The starting design is a three-helix minibinder lying against a largely helical surface of its target, an ArsR/SmtB family metalloregulator transcription factor from Clostridium.

Target: MKALSDETRVRILNLLMQSELCVGEMEYLLNINQSNASRHLSTLKNASLITYEKNAQWIFYSINKDILEKHPFIRILIDSELTKLDLYIKDREMLQEYKSSGKSCSDLKECN

Starting binder: DNEEEKKAIIEFVKMIINNLKRIVKNGKKKEVKKIKGSVKILESVIDEQPPLKVLKDRFEELKSMYEKKMKEFQQ

All structures and outcomes here come from computation, not experiment. Mutations are always in the binder; residues with three-letter names belong to the target unless assigned to the binder.

On helix 1, the binder's Phe12 nestles among Leu13, Leu49, Ile74, Leu77 and Ile78. Helix 2 runs past Glu81, Lys84 and Leu85, and helix 3 rests on Phe73 and Ile76. This design is the first lead.

## Candidate 1

Problem: What follows from mutating alanine 8 to lysine, isoleucine 9 to valine, arginine 22 to lysine and leucine 62 to arginine?

Solution: Predicted binding is far weaker, with no reliable pose. The original residues lie near Leu49, His71, Ala3 and Phe73, respectively. New charges at 8 and 62 may suit their greasy surroundings poorly.

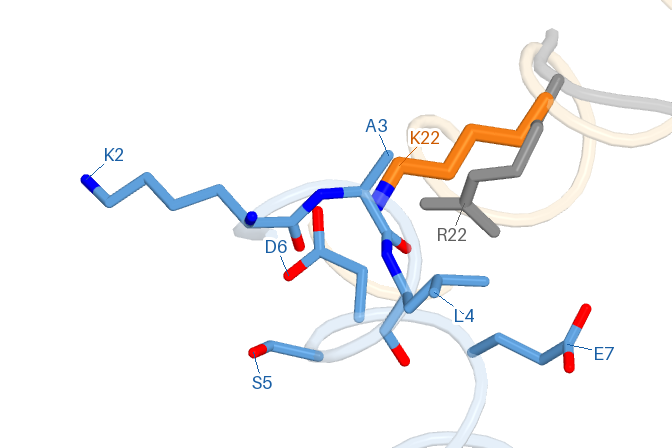
Arginine 22 to lysine, overlaid on the earlier pose near Ala3 and Glu7, with the old side chain gray, the new orange and target residues blue. In every panel, a dashed line is a polar contact in that particular model; the text goes by what most predictions agree on, which may be fewer bonds.

## Candidate 2

Problem: How do phenylalanine 12 to isoleucine, leucine 20 to asparagine, glutamate 31 to arginine and leucine 62 to valine fare?

Solution: This candidate is predicted to bind far worse. Isoleucine 12 keeps Leu49 and Ile78 but loses Leu13, Ile74 and Leu77, probably underfilling the pocket. Position 62 leaves Phe73. A new hydrogen bond (20 to Glu81) and salt bridge (31 to Asp86) do not compensate.

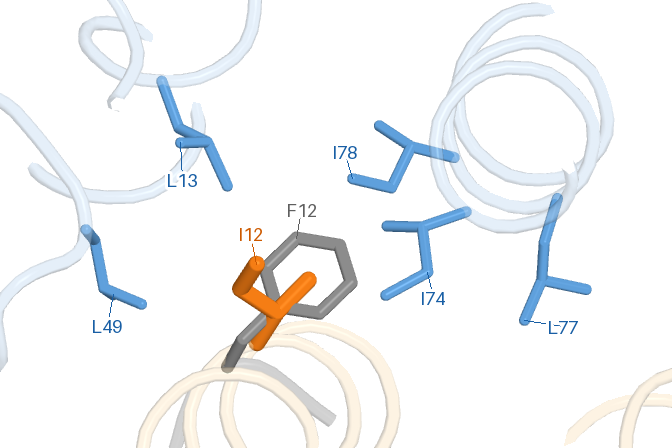
Phenylalanine 12 to isoleucine among Leu13, Leu49, Ile74, Leu77 and Ile78.

## Candidate 3

Problem: What about glutamate 5 to asparagine, asparagine 19 to histidine, lysine 56 to valine and tyrosine 66 to histidine?

Solution: The modelled interaction gets weaker. Position 5 loses its hydrogen bond to His71, and 66 loses Ile76, Leu77 and Glu81. These losses may outweigh histidine 19 reaching Glu7 and position 56 trading His71 for Phe73.

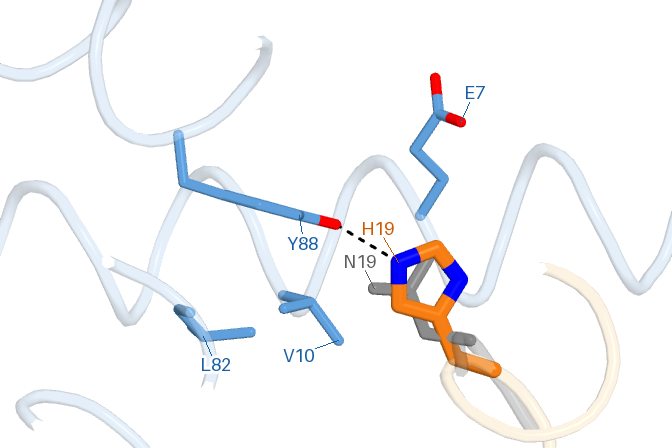
Asparagine 19 to histidine near Glu7, Val10 and Tyr88.

## Candidate 4

Problem: What happens with isoleucine 23 to lysine and isoleucine 35 to arginine?

Solution: The pair is predicted to diminish binding sharply, and no dependable pose emerges. Both isoleucines, on helices 1 and 2, cover Leu85. Positive charges plausibly make poor partners for that leucine, especially beside Lys84.

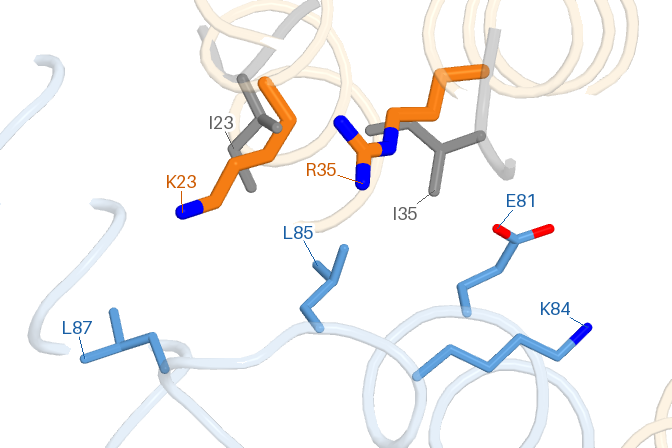
Isoleucine 23 to lysine and isoleucine 35 to arginine near Lys84 and Leu85.

## Candidate 5

Problem: On helix 1, what do lysine 14 to arginine and asparagine 19 to valine do?

Solution: They are predicted to boost binding. Position 14, previously without a steady partner, forms a salt bridge with Asp6, although Arg9 is close. Valine 19 gives up a hydrogen bond to Tyr88 for packing against Glu7, Val10 and Tyr88. Either could explain the gain, and both enter the current lead.

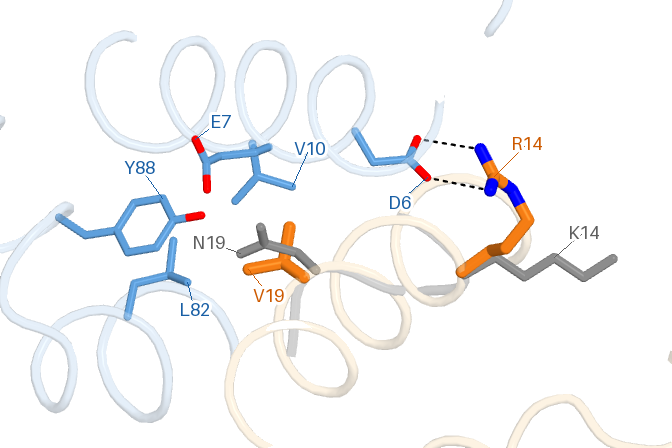
Lysine 14 to arginine and asparagine 19 to valine near Asp6, Val10 and Tyr88.

## Candidate 6

Problem: How do glutamate 5 to proline and glutamate 31 to glutamine compare?

Solution: Predicted binding is much weaker. Proline cannot make the side-chain hydrogen bond to His71 and may disturb helix 1. Glutamine 31 removes a like charge near Asp86, but also loses the hydrogen bond to its backbone.

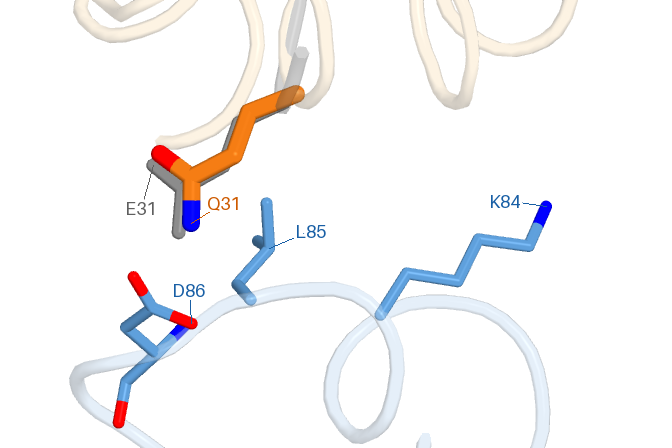
Glutamate 31 to glutamine beside Lys84, Leu85 and Asp86.

## Candidate 7

Problem: What comes of glutamate 11 to valine, arginine 22 to leucine, phenylalanine 59 to methionine and leucine 62 to alanine?

Solution: Predicted binding is essentially unchanged, so the current lead stays. Valine 11 sheds a like charge near Asp6 and meets Ala47, while 22 loosens from Leu4. Positions 59 and 62 on helix 3 still touch Phe73, suggesting that neither original side chain is essential.

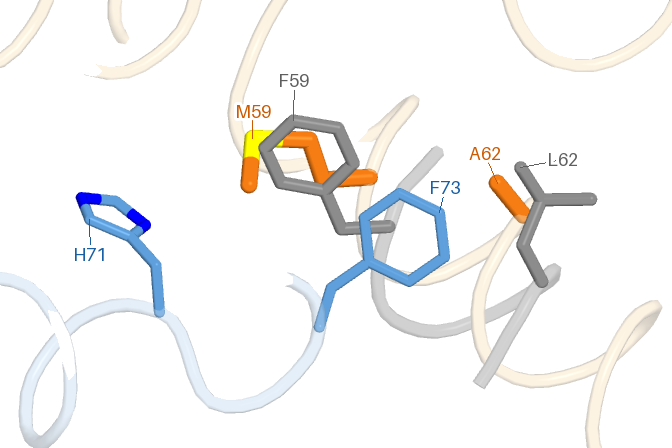
Phenylalanine 59 to methionine and leucine 62 to alanine near His71 and Phe73.

## Candidate 8

Problem: What results from glutamate 5 to arginine, isoleucine 16 to threonine, asparagine 18 to histidine and glutamate 31 to lysine?

Solution: The design is predicted to bind much more weakly and cannot be placed with confidence. The lead's hydrogen bonds from 5, 18 and 31 to His71, Asp6 and Asp86 are all at risk, and polar threonine may cover Val10 and Leu77 poorly.

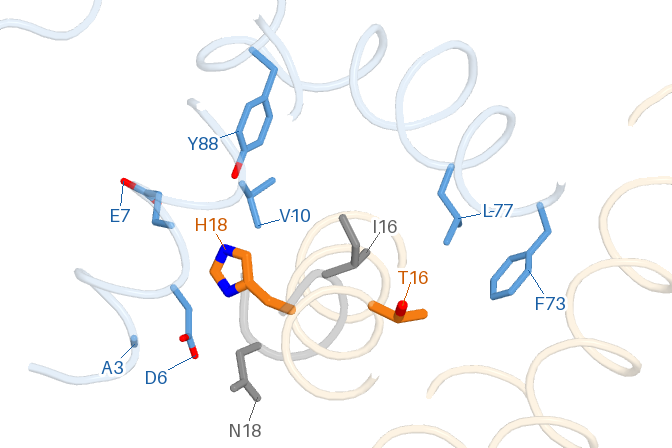
Isoleucine 16 to threonine and asparagine 18 to histidine near Asp6, Val10 and Leu77.

## Candidate 9

Problem: What about glutamate 5 to aspartate, phenylalanine 12 to arginine, methionine 15 to phenylalanine and lysine 63 to arginine?

Solution: The modelled interaction gets far weaker, without a trustworthy pose. A charge in the hydrophobic pocket around position 12 is the likeliest cause, though contacts from 5 to His71, 15 to Leu44 and 63 to Ile76 may also suffer.

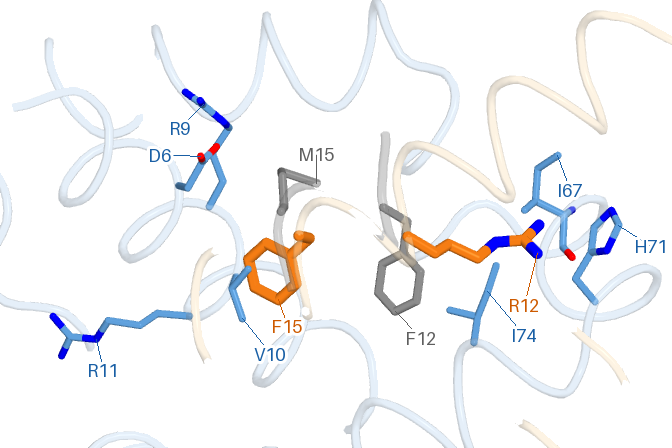
Phenylalanine 12 to arginine and methionine 15 to phenylalanine, overlaid on the earlier pose near Arg9, Val10 and Ile74.

## Candidate 10

Problem: How do valine 45 to alanine, leucine 52 to tyrosine, phenylalanine 59 to methionine and lysine 69 to arginine perform?

Solution: This candidate is predicted to bind better and becomes the current lead. Tyrosine 52, in a loop, rests on His71, which leucine only grazed, and the binder's Glu5 switches from His71 to a salt bridge with Lys70. Both shifts may help. Position 59 keeps Phe73, 45 has no steady contact, and 69 now sits near the like-charged Lys84.

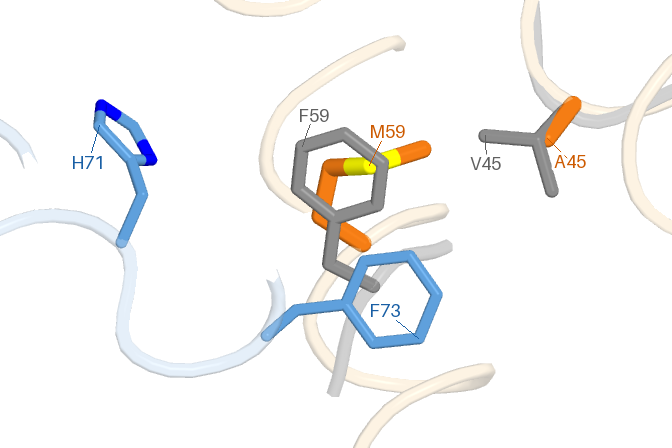
Valine 45 to alanine and phenylalanine 59 to methionine near His71 and Phe73.

## Candidate 11

Problem: What follows from lysine 30 to arginine, serine 38 to methionine, proline 51 to alanine and glutamate 60 to leucine?

Solution: The binder is predicted to bind more tightly, and all four mutations join the current lead. The pose shifts. On helix 2, methionine 38 replaces serine's hydrogen bond to Glu81 with packing across Leu77, Glu81, Leu82 and Leu85, plausibly filling a greasy hollow. Arginine 30 gains a salt bridge to Asp86 as the binder's Lys28 loses one. Positions 51 and 60 make no steady contact.

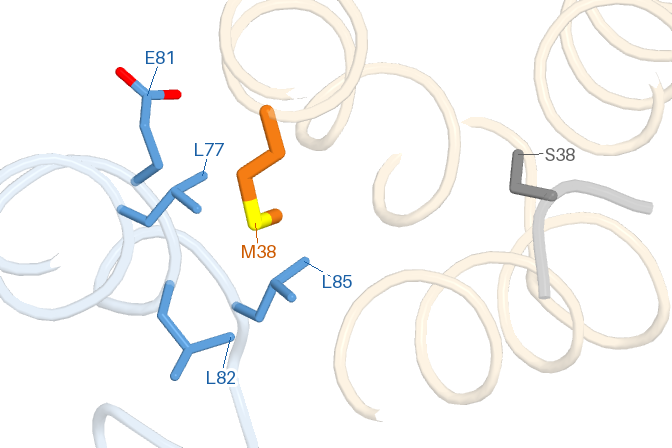
Serine 38 to methionine among Leu77, Glu81, Leu82 and Leu85, with the old binder overlaid on the new pose.

## Candidate 12

Problem: What do isoleucine 9 to threonine, glutamate 11 to aspartate, leucine 42 to phenylalanine and alanine 45 to arginine do?

Solution: They are predicted to diminish binding. Threonine 9 hydrogen-bonds to His71 but loses Ile67, and the shorter aspartate only brushes Ala47. Positions 42 and 45 keep Leu77 and Phe73 despite their added bulk. The contacts single out no cause.

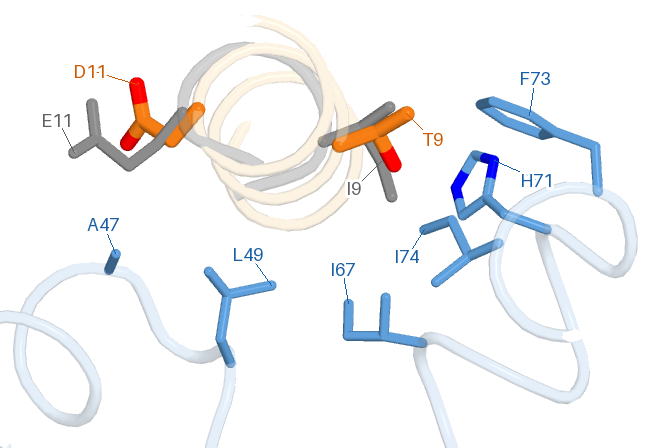
Isoleucine 9 to threonine and glutamate 11 to aspartate near Ala47, Ile67 and His71.

## Candidate 13

Problem: How do isoleucine 16 to methionine, valine 19 to isoleucine, methionine 38 to tyrosine and tyrosine 52 to phenylalanine fare?

Solution: Predicted binding is weaker. Positions 16 and 19 additionally reach Leu82 and Asp6, but 38 loses Leu85 and 52 its light touch on His71. A rigid ring may fit the hollow less well than flexible methionine.

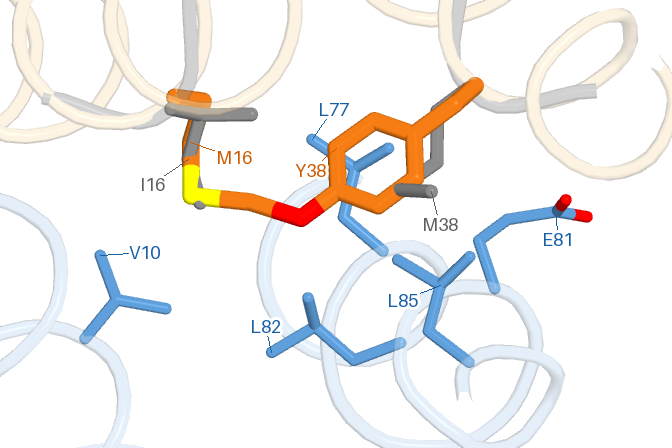
Methionine 38 to tyrosine and isoleucine 16 to methionine near Val10, Leu82 and Leu85.

## Candidate 14

Problem: What happens with glutamate 5 to histidine, alanine 8 to leucine, isoleucine 16 to serine and methionine 38 to tryptophan?

Solution: This design is predicted to bind worse. Histidine 5 loses the bonds to Lys70 and His71, and serine 16 lets go of Val10. These losses seem likelier causes than leucine 8, which adds Ile67, or tryptophan 38, which keeps methionine's partners.

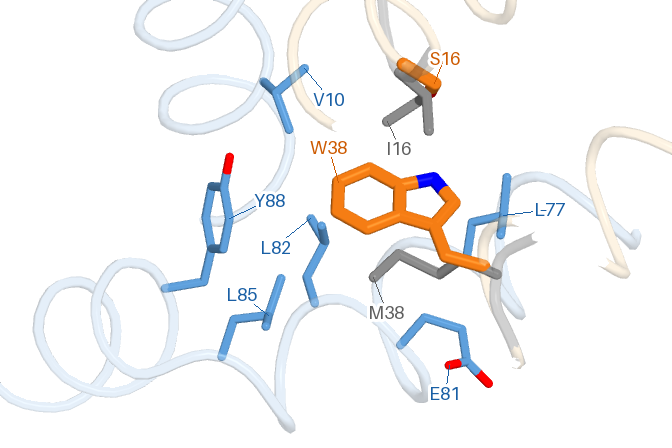
Methionine 38 to tryptophan and isoleucine 16 to serine near Val10, Glu81 and Leu85.

## Candidate 15

Problem: What about isoleucine 10 to threonine, valine 39 to isoleucine, isoleucine 41 to valine and aspartate 57 to proline?

Solution: The modelled interaction holds about level, and the current lead stays. Only 41, on helix 2, steadily touches the target, trading Glu81 for Ile76 while keeping Phe73 and Leu77. Salt bridges from 5 and 30 disappear at no evident net cost.

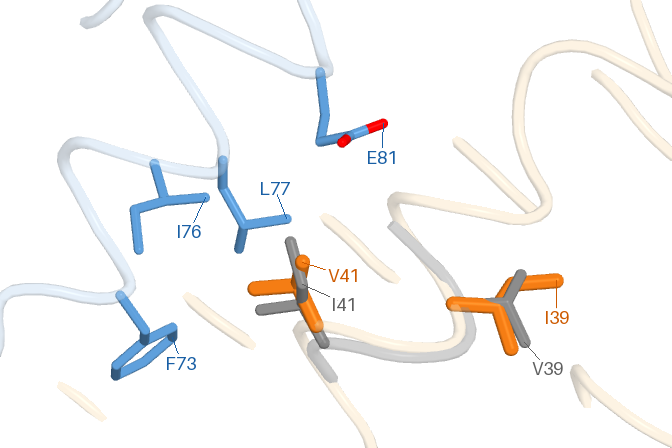
Isoleucine 41 to valine and valine 39 to isoleucine, with Phe73, Ile76 and Leu77.

## Candidate 16

Problem: On helix 2, what comes of lysine 34 to arginine and valine 39 to isoleucine?

Solution: Predicted binding hardly moves, and neither mutation is kept. Arginine 34 retains the hydrogen bond to the Lys84 backbone but loses Leu85 and the Asp86 salt bridge, which therefore seems dispensable. Position 39 remains without a partner.

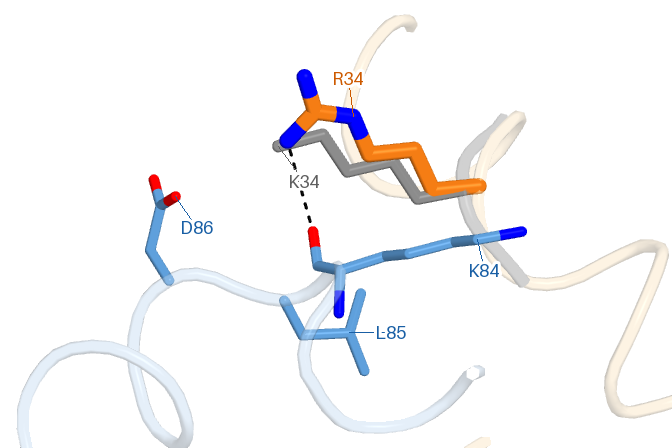
Lysine 34 to arginine beside Lys84, Leu85 and Asp86.

## Candidate 17

Problem: How do isoleucine 9 to threonine, arginine 22 to valine, isoleucine 41 to valine and alanine 45 to glutamate compare?

Solution: The design is predicted to bind about as well, leaving the current lead in place. Position 9 keeps only His71, 22 loses its Glu7 salt bridge, and 41 and 45 stay on Phe73. Threonine 9 alone therefore probably does not explain candidate 12.

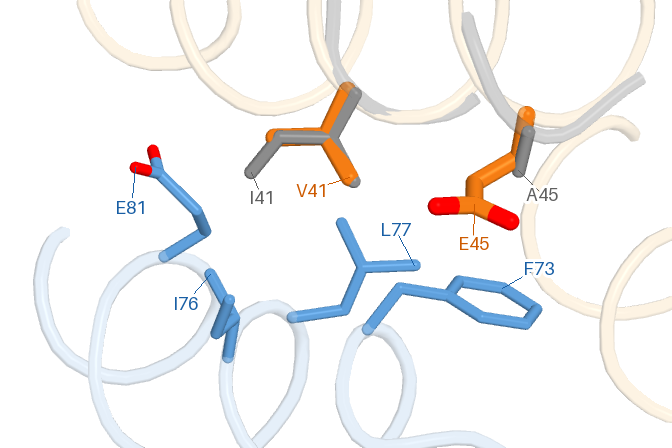
Isoleucine 41 to valine and alanine 45 to glutamate near Phe73 and Leu77.

## Candidate 18

Problem: On helix 1, what do glutamate 5 to aspartate, isoleucine 9 to leucine, glutamate 11 to arginine and valine 19 to serine do?

Solution: The modelled interaction gets weaker. Shorter aspartate keeps His71 but misses Ile67 and Lys70, leucine 9 loses Phe73, and serine 19 loses Val10. The reduced packing may outweigh a new hydrogen bond from 11 to the Asn46 backbone.

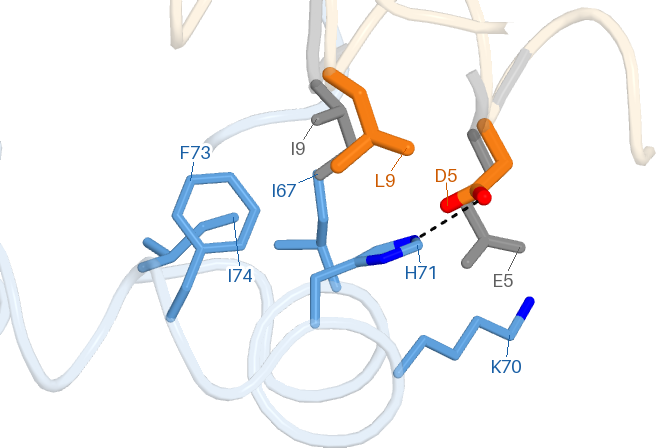
Glutamate 5 to aspartate and isoleucine 9 to leucine near Ile67, Lys70 and His71.

## The overall lead

Candidate 11 is the best design, carrying the mutations of candidates 5, 10 and 11. It is predicted to bind far better than the start, with a confidently modelled interface.

Final binder: DNEEEKKAIIEFVRMIINVLKRIVKNGKKREVKKIKGMVKILESAIDEQPAYKVLKDRMLELKSMYEKRMKEFQQ

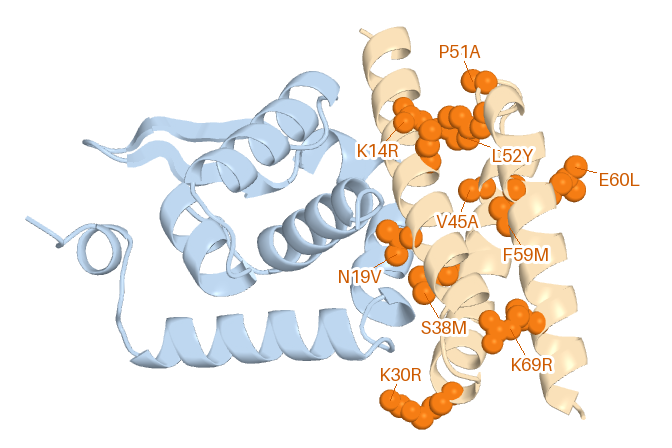
The final complex, with the target pale blue, the binder pale orange and side chains that differ from the start as orange spheres.

The predictions favor a hydrophobic core on the binder: phenylalanine 12 in the pocket around Leu49 and Ile78, isoleucine 16 and valine 19 over Val10, isoleucine 23 on Leu85, and methionine 38 spanning Leu77 to Leu85. They also favor glutamate at 5, beside Lys70 and His71, and at 31, since every candidate replacing either fares worse. Positions 22, 34, 41 and 45 look more tolerant, as do individual salt bridges at the rim.

Because mutations come in groups, these assignments remain inferences. The predictions argue against shrinking position 12, making 16 or 19 small and polar, and placing charges at 12, 23 or 35.